Designing a minibinder against a DUF4123 domain-containing protein

The surface this binder covers is a patch of beta strands and neighbouring loops on a DUF4123 domain-containing protein from Sphingobacteriales. Aromatic and aliphatic side chains lie there among serines, arginines and glutamates. The 79-residue minibinder meets them with its second and third helices.

Target sequence: MTQLDYFFTHPNGTTESYQLIRFALQEPWRIILEGEYLGSVEKVGEEWRQLSGGDLDTAFFNGITTFIESQHFNSLPNEILSRWPKLVQEVVMRSDQEYLVICREGIHFEHFYRIFTRFVPLMLKDEWPVTFQVYNHDFSEDFNAIMNPEKKHRPPAYQAWNA

Starting binder sequence: SAEEKQREVASLLAEAAKLLRDNPPEAEETIERLEKIRKEAFKVLISDIKDGAFTNEEKGEILLFLEYAVYDAREKRRQ

Co-folded model of the target and the binder:
Amino acid sequence: MTQLDYFFTHPNGTTESYQLIRFALQEPWRIILEGEYLGSVEKVGEEWRQLSGGDLDTAFFNGITTFIESQHFNSLPNEILSRWPKLVQEVVMRSDQEYLVICREGIHFEHFYRIFTRFVPLMLKDEWPVTFQVYNHDFSEDFNAIMNPEKKHRPPAYQAWNA
Amino acid sequence: SAEEKQREVASLLAEAAKLLRDNPPEAEETIERLEKIRKEAFKVLISDIKDGAFTNEEKGEILLFLEYAVYDAREKRRQ
């Protein structure tokens, strides 16, 4: 189960804390307010849509989908590319928990294995495990790495789901 | 208990299936009843912490069925 905390300020100036949850990968995000399941949204291709619940105000819907898109797991491909621009050719996000990494031609792949496994855990900010499938340039060698997050700087969110 | 939660969810899914079989799916009342079933199922599934009645994958699949049922009904109603 994955949980995000989203704060929305209504036109009257009131701010409410929503929880966005998924039980497993590639599921809709379920929108919860104080334990009540209001509805769900998902991204299909490049577009977001609401699957369930009553009509969401456009500003609220856009706020939620923008917030989900801005999460660290969506930016991680570019961060990896920026960290190792001479070693990594491409990073593909398959989900918020699964990434493909394709190395450049001419690198020492076992050396990259040691660098990647040592330093990529320090780049993870999400509270869930992340899987990397790493290939050399021609896919003749690979390794799979399951990375647990580093010890948290603060406890996980203790929202209504901490029961 | 795990068995009680499994029976409750099975009953909710059976109710949803019967509703879709016996009623026009695009009717507003059908959609409202599906939404109620979705919310009731969510309450059972999120409360399933200690009993282990469902895996997280199973919880997601159950909710996804109900969520798509609502979505499909609303798409048909657009006519």

Every complex here is a computed model, and every binding outcome is a prediction, not a measurement. Each design mutates the template, meaning the best binder so far.

Design 1. True or false: the L64V variant and the starting template bind the target about equally? Result: False; the variant is predicted to bind far better. On helix 3, valine rests against target P28 just as leucine does, while nearby binder E67 gains a contact with target S40. Valine's compact shape may let the helix settle more comfortably. This design becomes the template.

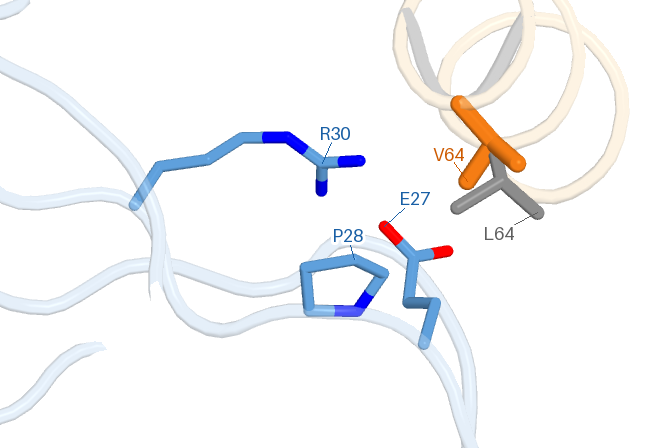
L64V, with the old side chain in gray, the new one in orange, and target E27, P28 and R30 in blue. The close-ups each come from a single predicted structure, whose polar contacts are dashed; the text follows the consensus of the predictions, so the two can differ.

Design 2. What is the effect of F42Q+E67Q+Y71L on binding? Result: Negative, and the predicted loss is large. In the template, F42 on helix 2 nestles among target F23, I32 and Y37. On helix 3, E67 forms a salt bridge with target R30, and Y71 hydrogen-bonds to target R49. The variant cannot be placed reliably on the target, and we cannot divide the blame among two lost rings and a lost charge.

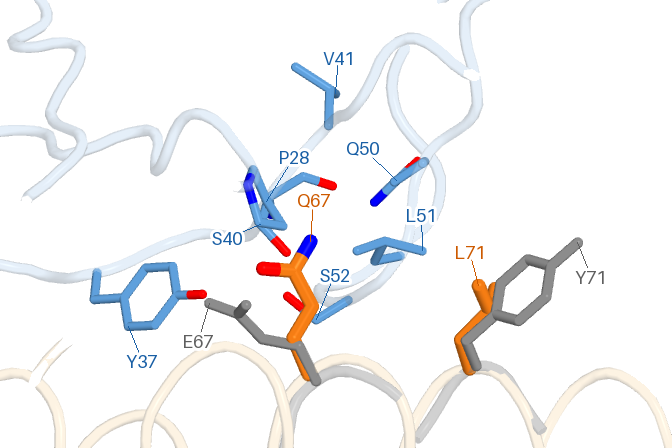
E67Q and Y71L, laid onto the template's pose, near target Y37, S40, L51 and S52.

Design 3. What does N56P+E57A+G60P do to binding? Result: It sharply weakens predicted binding. Early in helix 3, position 56 loses its contact with target F23, and position 57 its faint touch on target A24. P60 presses against target F23 and E27, which glycine only grazes, but binder E67 loses target S40. Proline cannot donate a backbone hydrogen bond, so a distorted helix is a plausible cause.

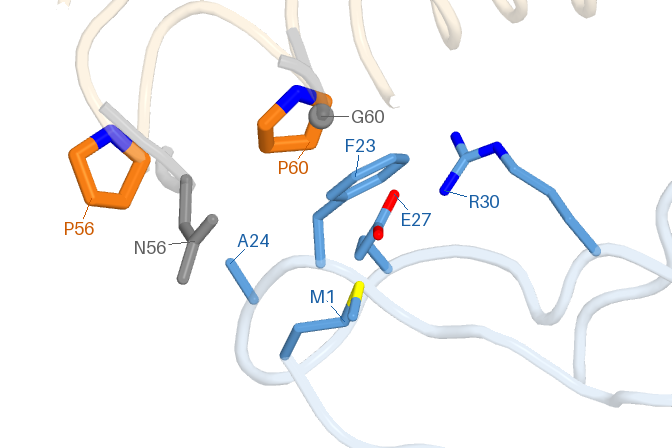
G60P and N56P beside target F23, A24 and E27.

Design 4. What consequence would you predict for target engagement from N56D? Result: Probably no change in modelled engagement. Aspartate, much the same size as asparagine, stays against target F23 and adds a hydrogen bond to the backbone of target M1. A bond to a potentially mobile chain end may be worth little. The template keeps N56.

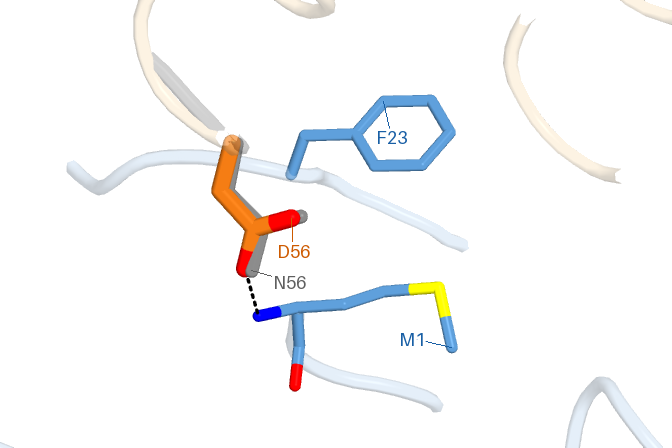
N56D near target M1 and F23, with the old binder laid onto the new pose.

Design 5. Suppose we claim that V64N binds about as well as the template: true or false? Result: False; its computed binding is far worse. Valine sits against target P28, whereas the asparagine variant finds no dependable binding position. Asparagine, like leucine, branches one carbon farther from the backbone than valine, so its shape may be at fault, perhaps along with its polar amide.

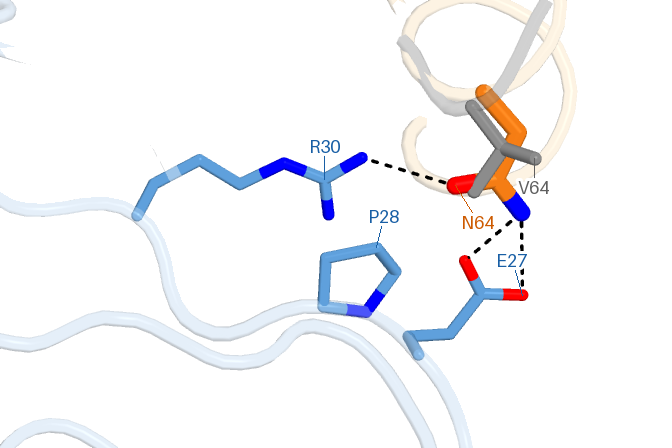
V64N beside target E27, P28 and R30.

Design 6. Which word describes the effect of E67D on binding? Result: Negative, by a wide predicted margin. Binder E67 pairs with target R30, hydrogen-bonds to target Y37 and lies against target S40, L51 and S52. Aspartate keeps the charge but is one carbon shorter, and the modelled complex becomes uncertain. Charge alone seems insufficient without the reach to meet these partners.

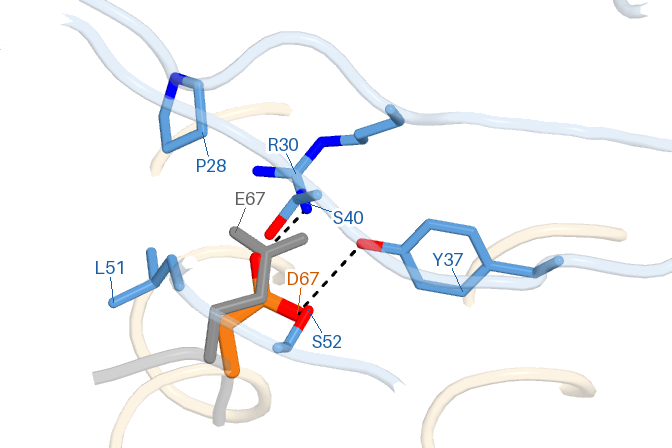
E67D among target R30, Y37, S40, L51 and S52.

Design 7. What happens to binding with R38I+V64I+Y71F? Result: Predicted binding strengthens. On helix 2, I38 keeps arginine's contact with target Y37 but gives up target S52 and a hydrogen bond to the backbone of target L38. I64 reaches target E27 as well as P28. F71 still lies against target R49 and L51, without the hydrogen bonds Y71 makes to them. Elsewhere, binder K39 gains contact with target Y37, and binder E67 a hydrogen bond to target S40. Better nonpolar fit may outweigh the lost bonds, though this comparison credits no single mutation. All three pass into the new template.

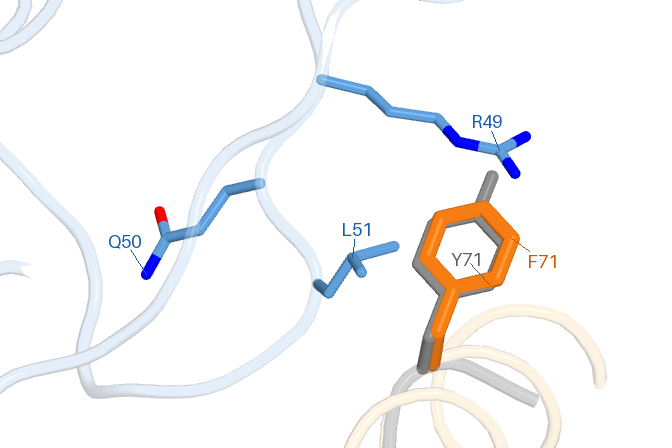
Y71F beside target R49, Q50 and L51.

Design 8. Can you predict how I38N+E61K+Y68W affects target engagement? Result: Much weaker engagement is expected. In the template, I38 touches target Y37, E61 skims target E27, and Y68 on helix 3 hydrogen-bonds to target E42 and R49. The variant has no trustworthy arrangement to inspect. Lost nonpolar contact at 38 or extra bulk at 68 could be responsible, and the charge reversal cannot be excluded.

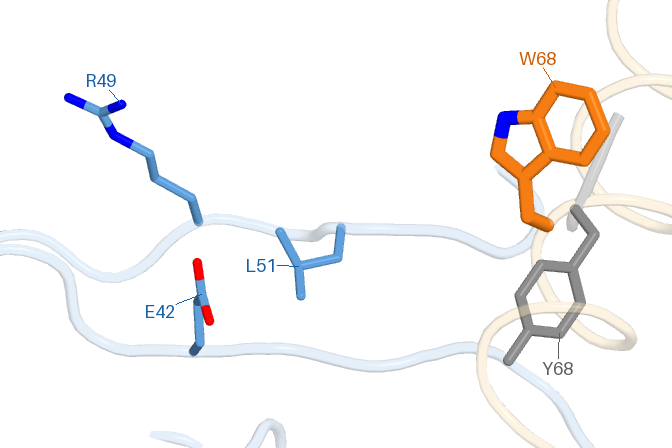
Y68W beside target E42, R49 and L51.

Design 9. Is it true or false that R74K and the template bind about equally? Result: True, according to the prediction. From helix 3, either side chain donates a hydrogen bond to the backbone of target G53, in a loop. Both are long and positively charged, which probably explains the easy exchange. R74 stays.

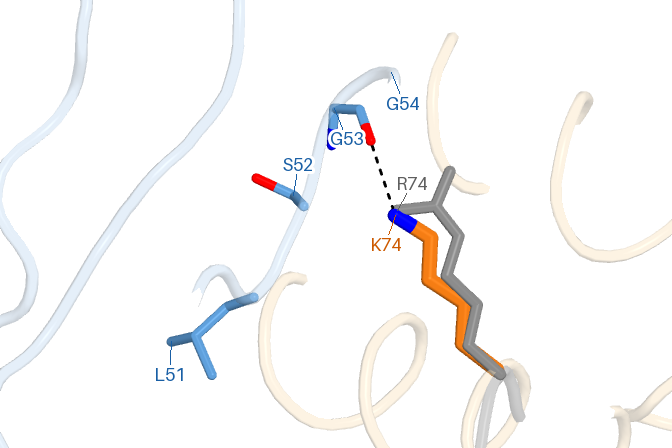
R74K near target S52, G53 and G54.

Design 10. How does L63F+Y68W+F71N affect binding? Result: Negatively, with a large computed drop. F63, on helix 3, keeps leucine's contacts with target F23 and R30 and adds target Y37. However, W68 and N71 make no lasting contact, where their predecessors together cover target E42, R49 and L51. Binder F42 and N56 also leave target F23, and binder I64 leaves target P28. Such scattered losses suggest that the whole binder sits differently.

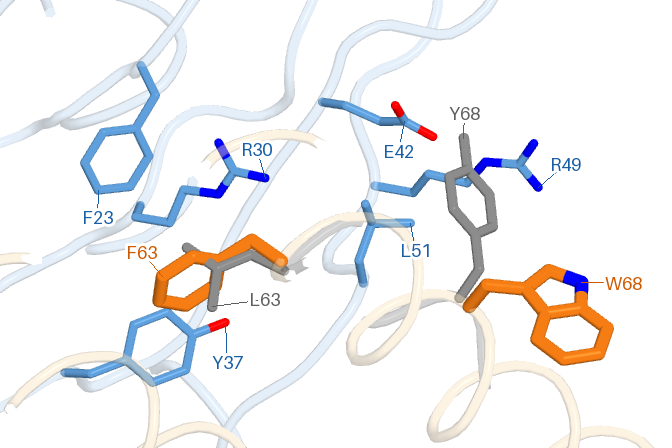
L63F and Y68W with target F23, R30, Y37, E42, R49 and L51.

Design 11. What does E57M+E61Q+F71W do to binding? Result: Nothing notable; predicted binding holds steady. Binder positions 57 and 61 only brush the target loop around E27, before and after. Tryptophan covers target R49 and L51 as phenylalanine does, so position 71 appears to have room for a larger ring. The template is unchanged.

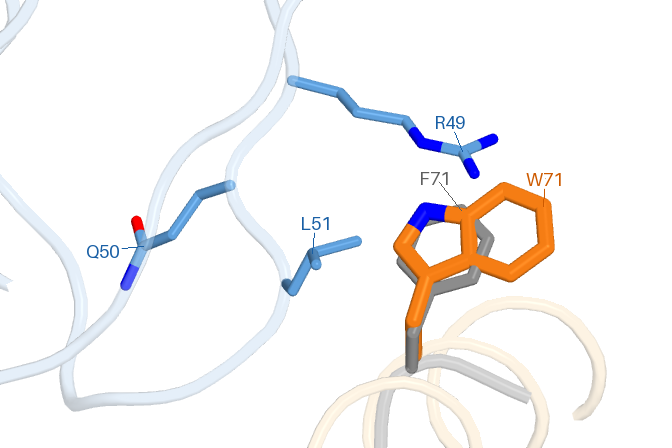
F71W beside target R49, Q50 and L51.

Design 12. What would you forecast for target engagement with G60D+E67Q+R74K? Result: Far weaker engagement is predicted, and no convincing complex emerges. R74K is tolerated alone, so suspicion falls on the other two. Glutamine at 67 cannot form the salt bridge with target R30, while aspartate at 60 adds bulk and negative charge where glycine lies close to target F23, E27 and R30. Either could do the damage.

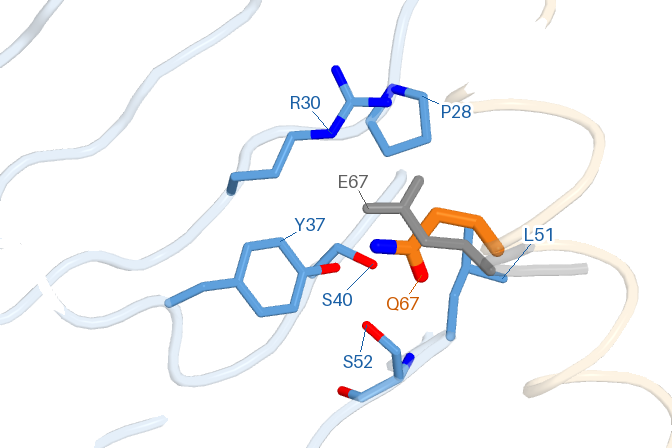
E67Q, laid onto the template's pose, near target R30, Y37 and S40.

Design 13. True or false: I64S binds the target about as well as the template? Result: True; the predictions are about equal. Serine trades isoleucine's contacts with target E27 and P28 for a hydrogen bond to target R30, and binder E35, on helix 2, no longer rests against target G53. The new bond may offset these losses, so position 64 apparently need not be hydrophobic. The template keeps I64.

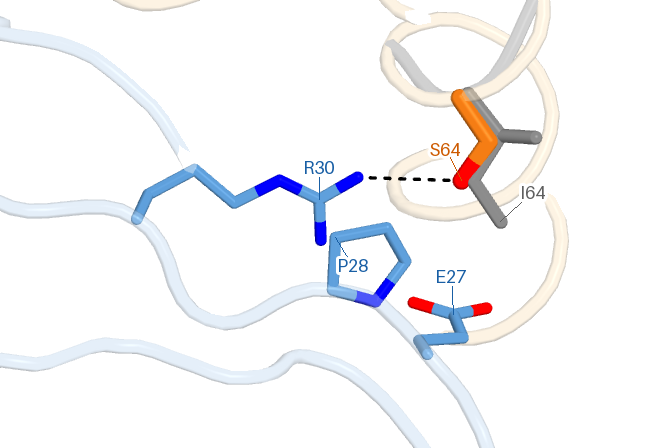
I64S beside target E27, P28 and R30.

Design 14. What, is the effect of Y68R on binding? Result: Neutral, as modelled. Tyrosine hydrogen-bonds to target E42 and R49 and touches target L51. Arginine instead forms a salt bridge with target E42, but brings its positive charge near target R49. Attraction and repulsion may roughly cancel. Y68 stays.

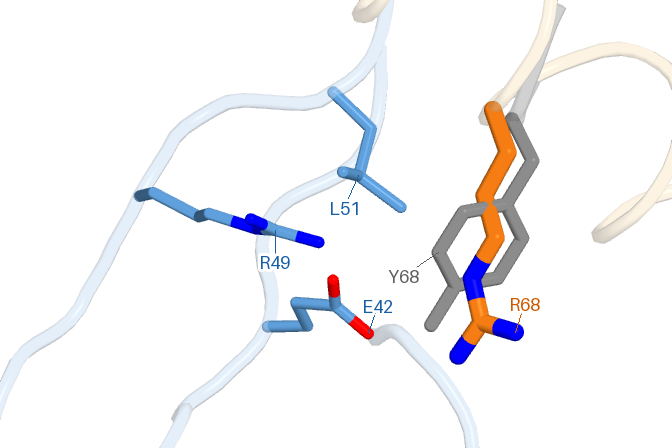
Y68R beside target E42, R49 and L51.

Design 15. How does binding respond to I38L+E67L+F71A? Result: It is predicted to weaken greatly, and the binder's position becomes unclear. Leucine at 67 can supply neither the salt bridge to target R30 nor the hydrogen bonds to target Y37 and S40. Alanine at 71 has no ring to lay over target R49 and L51. The swap at 38, beside target Y37, looks milder, but its share is unknown.

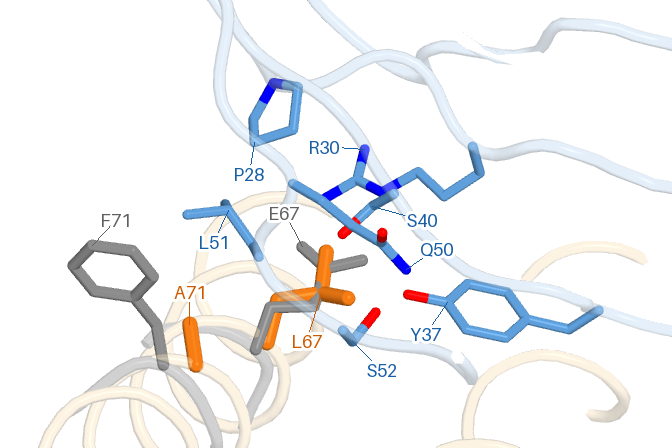
E67L and F71A, laid onto the template's pose, near target R30, Y37, S40 and L51.

Design 16. What do you predict I64V means for target engagement? Result: Probably no change in computed engagement. Valine keeps target P28 and lets go of target E27, a contact that seems dispensable. Because this reverses one mutation of design 7, the gain there probably comes from R38I, Y71F or both. I64 remains.

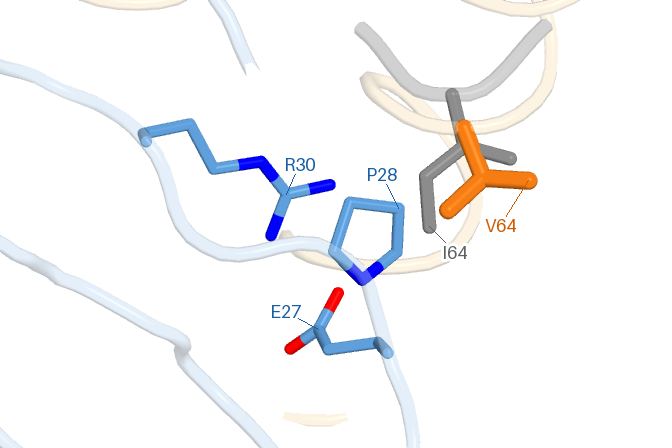
I64V beside target E27, P28 and R30.

Design 17. The claim is that F42H+N56K+F71N and the template bind about equally: true or false? Result: False; the variant is predicted to bind far worse. H42 keeps target I32 and Y37 but loses target F23, which position 56 now only grazes. N71 keeps target L51 but loses target R49, and binder E67 no longer lies against target S40. Thinner nonpolar coverage in both regions is a likely cause, though no mutation is isolated.

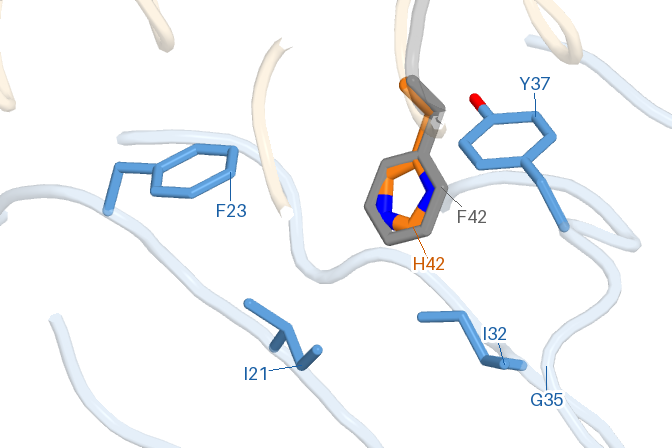
F42H among target I21, F23, I32 and Y37.

The best binder overall is design 7, which differs from the start by R38I+L64I+Y71F. It is predicted to bind far better than the starting binder, and its interface is modelled with confidence.

Final binder sequence: SAEEKQREVASLLAEAAKLLRDNPPEAEETIERLEKIIKEAFKVLISDIKDGAFTNEEKGEILIFLEYAVFDAREKRRQ

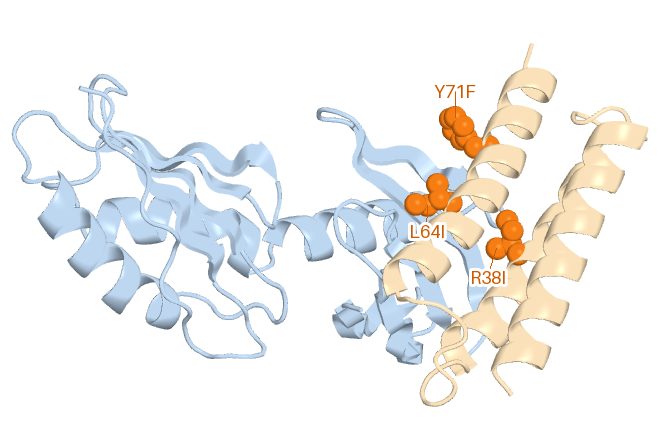
The whole final complex, with the target in pale blue, the binder in pale orange, and side chains that differ from the start as orange spheres.

So what does this target want from a binder? The predictions most clearly favor glutamate at binder position 67, long enough to join target R30, Y37 and S40. Every design that replaces it fares far worse, even with aspartate as the only change. At binder position 64, near target P28, they favor valine, isoleucine or serine over leucine or asparagine, which suggests that shape matters more than hydrophobicity.

Around this centre, the evidence comes from combined mutations and is less direct. It favors an aromatic ring at 71 over target R49 and L51, and the nonpolar binder residues I38, F42 and L63 across target F23, I32 and Y37. Single mutations indicate some freedom elsewhere: tyrosine or arginine at 68 to meet target E42, arginine or lysine at 74 for the backbone of target G53, and asparagine or aspartate at 56 beside target F23.

The predictions disfavor combinations that put prolines early in helix 3, tryptophan at 68, polar residues at 42 or non-aromatic residues at 71. They reward a good fit around an intact E67, and an extra hydrogen bond or salt bridge does not by itself ensure better predicted binding.